# A helical minibinder against N-(5'-phosphoribosyl)anthranilate isomerase

A histidine on a surface helix marked the centre of the site on this Pirellulaceae isomerase, with several of the binder's aromatic side chains gathered around it. A glutamate lay to either side, one in a loop and one on another helix. The binder had 64 residues.

Target sequence: MPVPEMFRVKICGLTDFENAIAVAHSGADAIGLNFYSGSKRRVEPATAEKIANSVRGEVQIVGLFVNATHDEIMQTQRRVGFDWIQLHGDESREFAETIHNELDIPILAASRGTLLRWGTSGEGFQPQAVLMDAAVAGEFGGTGQQTDWQLAATWRSQPQLTRFVLAGGLTPENVAEAIRMVQPSAIDVAGGVEISGKPGIKDMGRVEALVSAAQSAFARIESS

Starting binder: MSEALRAYFDSPAFPAYRAAQRRGEIRLTRAQFRELRRLMRENPGLSFDEIMRRLNAAVRRKGL

The predicted pose of the binder on its target:
Amino acid sequence: MPVPEMFRVKICGLTDFENAIAVAHSGADAIGLNFYSGSKRRVEPATAEKIANSVRGEVQIVGLFVNATHDEIMQTQRRVGFDWIQLHGDESREFAETIHNELDIPILAASRGTLLRWGTSGEGFQPQAVLMDAAVAGEFGGTGQQTDWQLAATWRSQPQLTRFVLAGGLTPENVAEAIRMVQPSAIDVAGGVEISGKPGIKDMGRVEALVSAAQSAFARIESS
Amino acid sequence: MSEALRAYFDSPAFPAYRAAQRRGEIRLTRAQFRELRRLMRENPGLSFDEIMRRLNAAVRRKGL
């Protein structure tokens, strides 16, 4: 299965149709649709389908699941149609491999805890990209954001980690520094661009600022 | 929201693009969509037809 082009800027946690259309036109490369029932950013499946049908081909569409069953992911994929499946729970390597093979879809595996999920040995199934949530990476407790990013930067040098997404606590104000320090393949933002007090609804001024800062920072890395 | 982004969403080309997309008259690749967005952002006063003429020219010139 060919792996799709790695997006650079992903805006995750979209719950409203018109808000999602605006985000797709902001310069973002991918959008995230969260199906976890425990999330403040969960999207209704009918809304997700409507969003996907409107923006397919314009941005990459990432479906986010947390410990969902095989049948739930299969049904949601058939209804919505994703470019990536993001596994953000405690899913086993075997579960991820099953989803990948049955749907012919790339897996974005969120790392939780202190080490890369499923190891770095190159043995067994490897996800097509890894996402590190630096705010939840955990060993340093999130007490200093530059320390968290310095740890994330060490993942970039691992040979099997060719596609690495930085997430967690990113905002228009800090994303350029995060990109410069970590040099990730991509960034992922949810809360840092939301309207205050409205999880799942993006503030388009903040989205615009985030996308602009990230694109400029990536361009500077590529020219150096 | 900046004035430029507001002008983008208020442009006559934006609703026309969405309507054509819903009718199945247009399906762009991601590269072509990025160029469309750039053209519309830089030219919020142009009609959809003029935006599409410029997009088609860019597609041919740049191999999009």

All structures and binding changes here came from computational modelling of the interface, and none was measured. Each variant was made from the best design so far and compared with it, and its edits were kept only if it was predicted to be better.

## F9L

The binder's F9, in helix 1, packed against the target's A22 and that central histidine, H25. The F9L form was predicted to perform far worse than the starting design. No reliable pose emerged, so the cause was unclear, though a smaller side chain may have left this version of the interface underpacked.

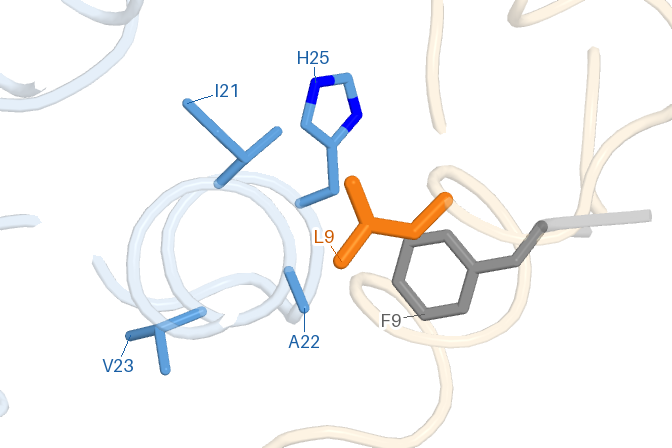
F9L overlaid on the earlier pose near target A22 and H25, with the old side chain gray, the new one orange and target residues blue. Here and below, any dashes link polar atoms that lie close in one sampled model; only those that persist from model to model count as bonds in the text.

## R37F

In binder helix 3, R37 lay against target H25 and hydrogen-bonded to its backbone. In silico, R37F looked like a major downgrade, with no dependable placement. A phenyl ring cannot donate that hydrogen bond, which probably mattered.

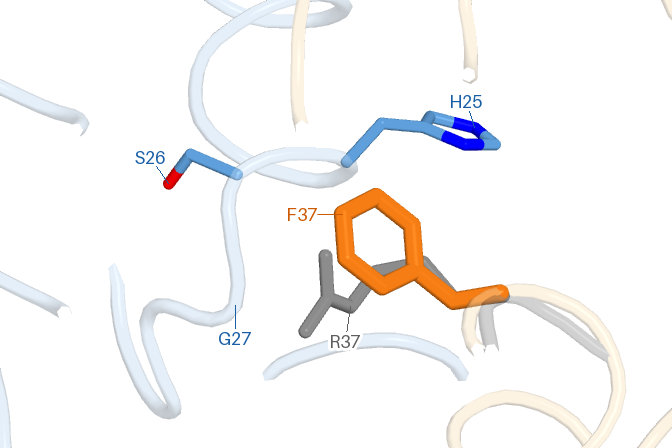
R37F overlaid on the earlier pose, beside target H25, S26 and G27.

## L28E

The binder's loop residue L28 only grazed target G57. L28E was classed as strongly affinity-reducing in the prediction and gave no trustworthy pose. So faint a contact could not explain this, but a new negative charge near target E58 may have been repelled.

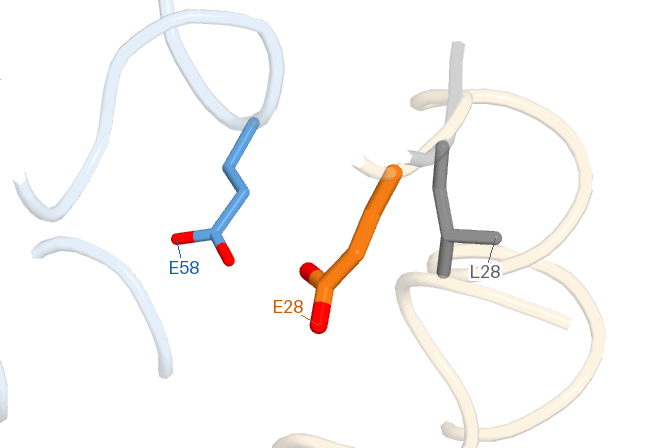
L28E overlaid on the earlier pose, near target E58.

## L5F

L5, in binder helix 1, rested on target E208. The L5F form was predicted to outperform the starting design and was carried forward. The ring kept that contact and also reached target S26 and M204, probably covering surface that leucine had left open.

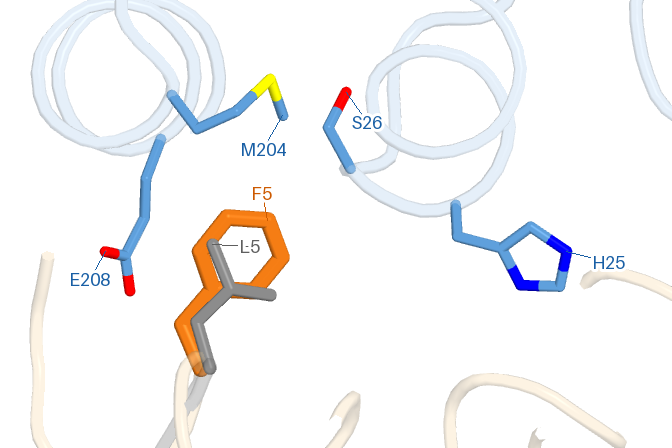
L5F among target H25, S26, M204 and E208.

## Q21K

From binder helix 2, Q21 hydrogen-bonded to target E58 and the backbone of S54. Checked in silico, Q21K looked like an upgrade, and it joined L5F. Lysine kept the S54 bond, added one to the backbone of target R56, and packed and formed a salt bridge with E58. Its positive charge seemed well suited to backbone carbonyls beside a carboxylate.

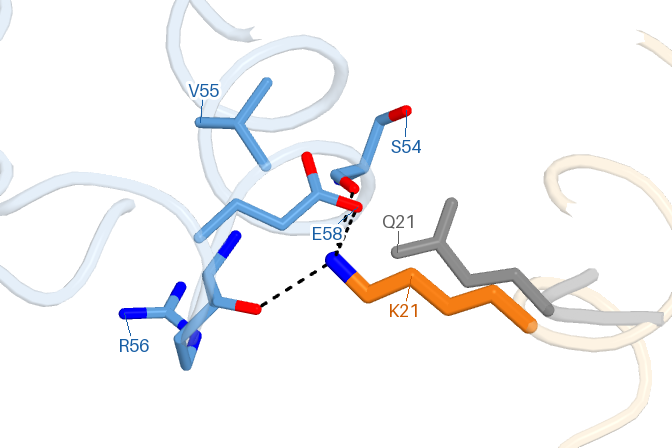
Q21K with target S54, V55, R56 and E58.

## F5R

The binder's F5 lay across target S26, M204 and E208. The prediction classed F5R as sharply affinity-reducing. Arginine formed a salt bridge with E208 but lost S26. Elsewhere, binder R18 moved from target E18 to S54 and E58, K21 lost its salt bridge, and S2 lost its backbone bond to E208. The new ion pair apparently could not repay the lost ring and this rearrangement.

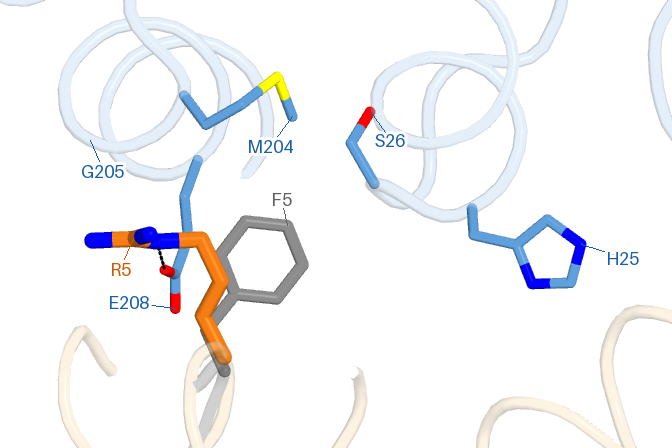
F5R near target S26, M204 and E208.

## F9M

Binder F9 still touched target A22 and H25. The F9M form was predicted to perform about as well as the best design so far and was not kept. Methionine touched only A22, while binder R18 exchanged its salt bridge with target E18 for a hydrogen bond to S54. In this background, the ring's contact with H25 seemed dispensable.

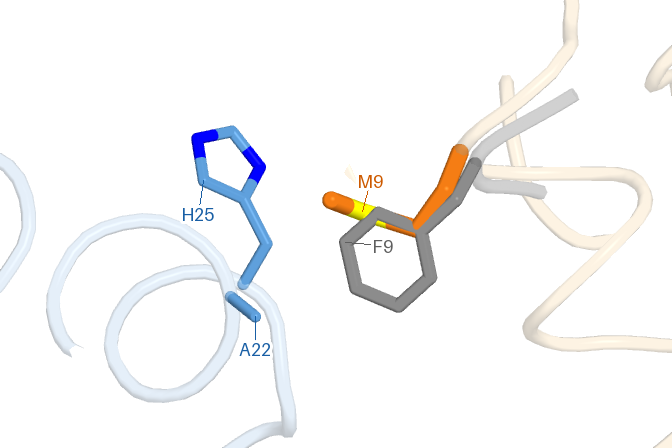
F9M beside target A22 and H25.

## F33R

F33, in binder helix 3, packed on both H25 and E58 of the target. In silico, F33R looked like a severe downgrade, with no credible pose. Although arginine might have paired with E58, this spot probably depended on close nonpolar packing.

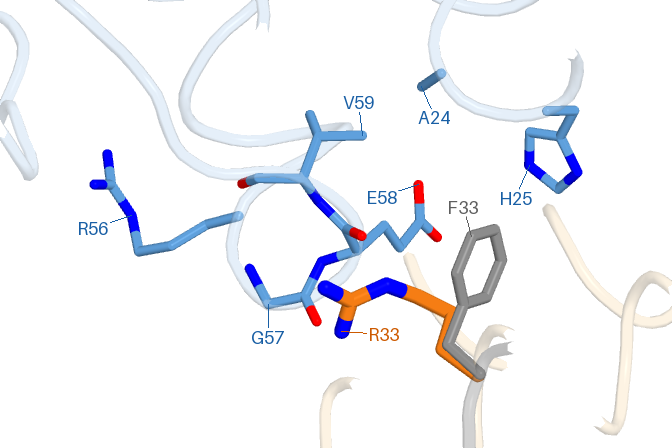
F33R overlaid on the earlier pose, near target H25, G57 and E58.

## F14R/K21R

In binder helix 2, F14 leaned on target H25, and K21 engaged S54, R56 and E58. The pair was classed as strongly reducing predicted affinity, and the pose became uncertain. Either the lost ring or the bulkier charged group at position 21 could have been responsible.

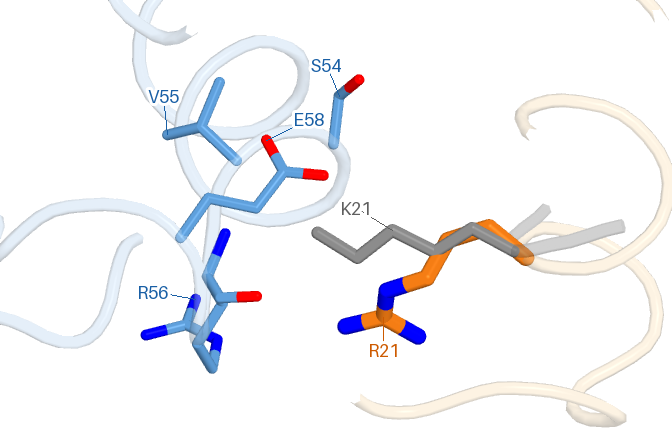
K21R overlaid on the earlier pose, with target S54, R56 and E58.

## F5Y/F9I

The binder's F5 covered target S26, M204 and E208, while F9 met A22 and H25. The F5Y/F9I form was predicted to fare far worse than the best design so far and could not be placed reliably. The added hydroxyl may have been hard to accommodate, or the β-branched isoleucine may have fitted the helix poorly; neither was tested alone.

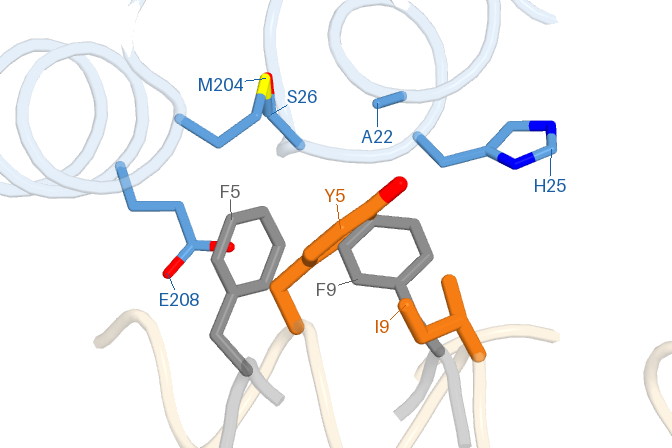
F5Y/F9I with target A22, H25, S26, M204 and E208.

## F9L/P15A

Binder F9 packed on target A22 and H25, whereas P15, in helix 2, had no lasting target contact. Checked in silico, F9L/P15A looked like an upgrade, and both edits were retained. L9 touched only A22 and A15 made no steady contact, so contacts did not explain the gain.

Alanine may have steadied helix 2. However, this variant also differed from the earlier F9L variant by L5F and Q21K, so P15A alone could not be credited with the reversal.

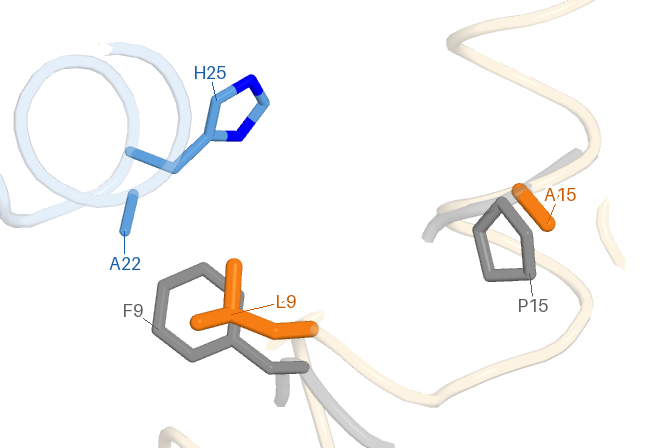
F9L/P15A near target A22 and H25.

## S2T/L9D

Near the binder's N-terminus, S2 hydrogen-bonded to target E208 through both backbone and side chain, and L9 sat on A22. S2T/L9D was classed as heavily affinity-reducing in the model, with no convincing pose. Placing aspartate against a nonpolar alanine was a plausible cause, though threonine's share was unknown.

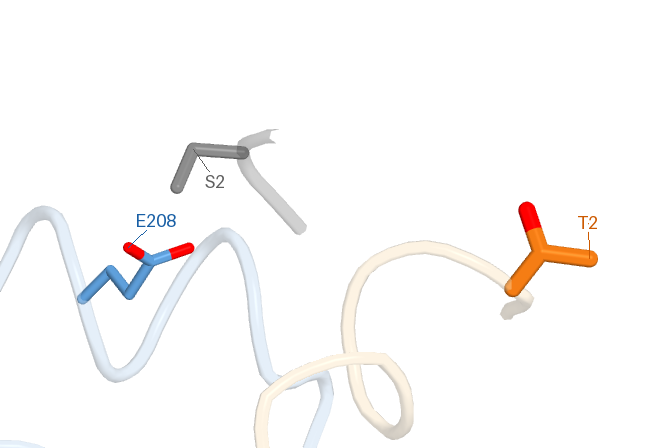
S2T overlaid on the earlier pose, beside target E208.

## F5W

By now binder F5 touched target H25 as well as S26, M204 and E208. The F5W form was predicted to perform worse than the best design so far. Tryptophan added a contact with target A22 and a hydrogen bond to E208, and binder F14 reached I21. However, binder M1 shifted from M204 to A22, and S2 lost both bonds to E208, suggesting that the larger ring displaced the N-terminus.

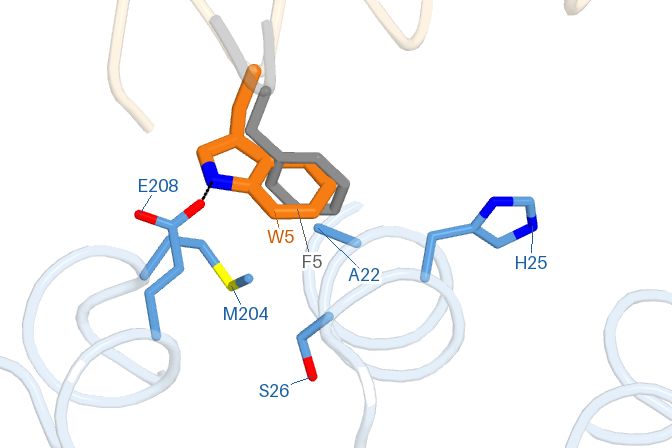
F5W with the old binder laid onto the new pose, among target A22, H25, S26, M204 and E208.

## T29S

The binder's loop residue T29 just brushed target G57. In silico, T29S looked like a wash and was set aside. Serine made the same marginal contact, so the methyl group probably contributed little.

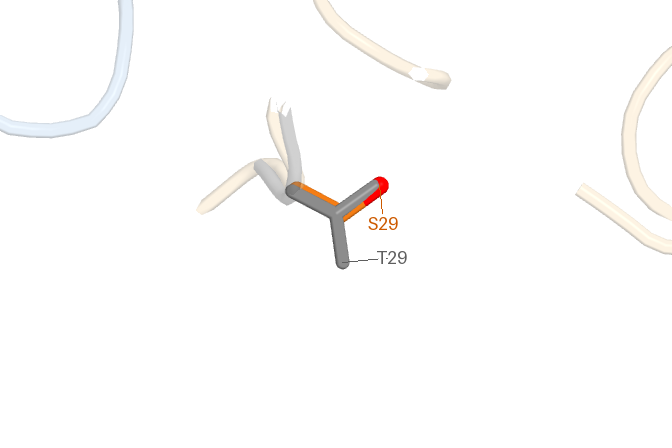
T29S, with no target residue close enough to be drawn.

## S2N

Binder S2 held target E208 through its backbone and hydroxyl. S2N was classed as reducing predicted affinity. Only the backbone bond survived, suggesting that asparagine's longer side chain lacked the geometry to replace the hydroxyl.

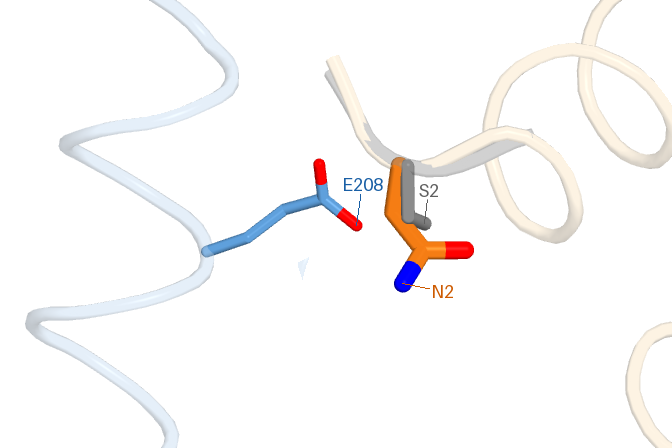
S2N beside target E208.

## L28I

Binder L28 still made only glancing contact with target G57. The L28I form was predicted to be on a par with the best design so far and was not adopted. Isoleucine had no steady target contact, which suggested that glutamate's earlier penalty came from its charge or polarity.

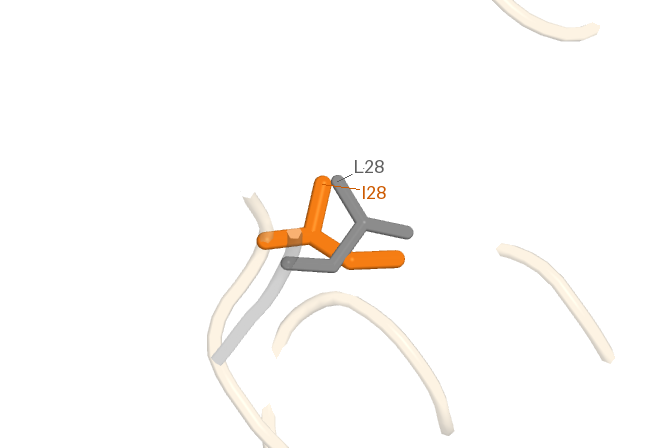
L28I, with no target residue near enough to be drawn.

## Y8E/F14I

The binder's Y8, in helix 1, and F14 both packed on target H25, and Y8 also hydrogen-bonded to it. Checked in silico, Y8E/F14I looked like a steep downgrade, without a reliable pose. Removing two rings probably opened the enclosure around the histidine, but their contributions could not be separated.

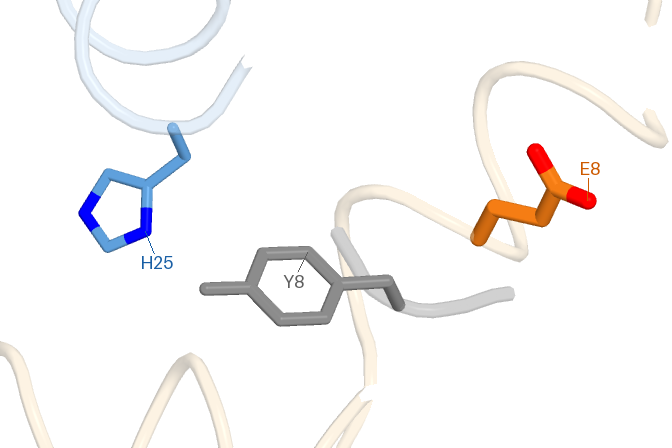
Y8E overlaid on the earlier pose, beside target H25.

## F33Y

Binder F33 lay against target H25 and E58. The prediction classed F33Y as strongly affinity-reducing. Tyrosine kept both contacts and added a hydrogen bond to H25, so the contacts did not account for the loss. Shedding water from a hydroxyl in a close-packed spot may have cost more than the bond returned.

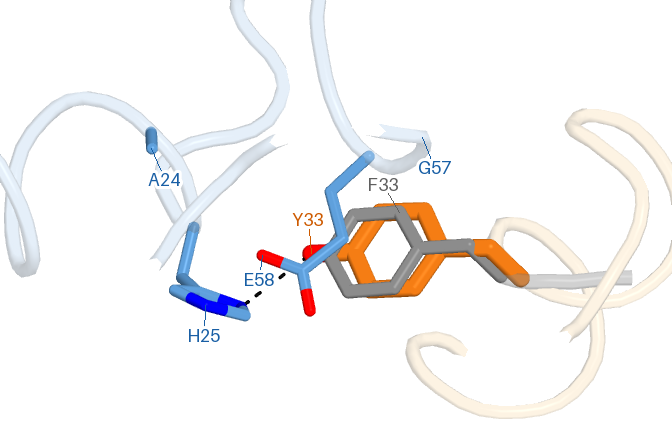
F33Y near target A24, H25, G57 and E58.

## The best design and what the site favored

The best design overall carried L5F/F9L/P15A/Q21K. It was predicted to bind far better than the starting design, with a confidently modelled interface.

Final binder: MSEAFRAYLDSPAFAAYRAAKRRGEIRLTRAQFRELRRLMRENPGLSFDEIMRRLNAAVRRKGL

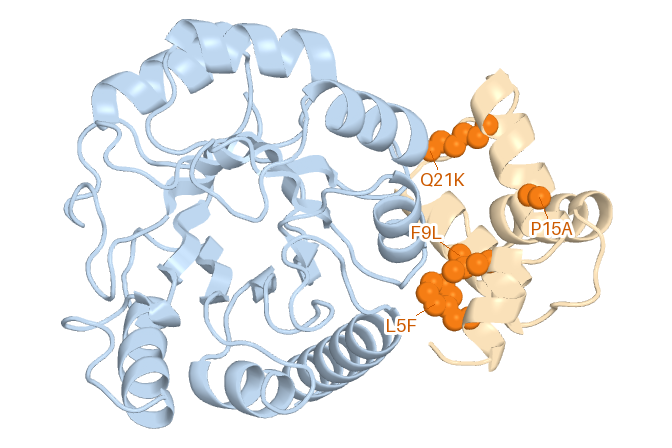
The final complex, with the target pale blue, the binder pale orange and side chains that differ from the start as orange spheres.

The predictions favored enclosing target H25 with the binder's F5, Y8, F14, Y17 and F33, while R37 bonded to the backbone of H25 and S26. Phenylalanine was preferred to both polar alternatives at position 33. Y8 and F14 were changed only in paired edits, and Y17 was never varied.

At target E208, the predictions favored serine at binder position 2 and phenylalanine at position 5, which covered more than leucine and avoided the disruption seen with tryptophan or arginine. Binder R41 supplied a salt bridge there, though it was not tested. At target E58, lysine was favored at position 21, where it could also reach the nearby backbone. Over target A22, position 9 accepted phenylalanine, methionine or leucine, with leucine depending on the rest of the sequence. Peripheral positions 28 and 29 tolerated conservative changes.

The predictions argued against new acidic residues near this glutamate-flanked site, since every variant that added one fared far worse, although only L28E did so alone. They also argued against gaining a hydrogen bond or salt bridge at the expense of a well-fitting phenylalanine.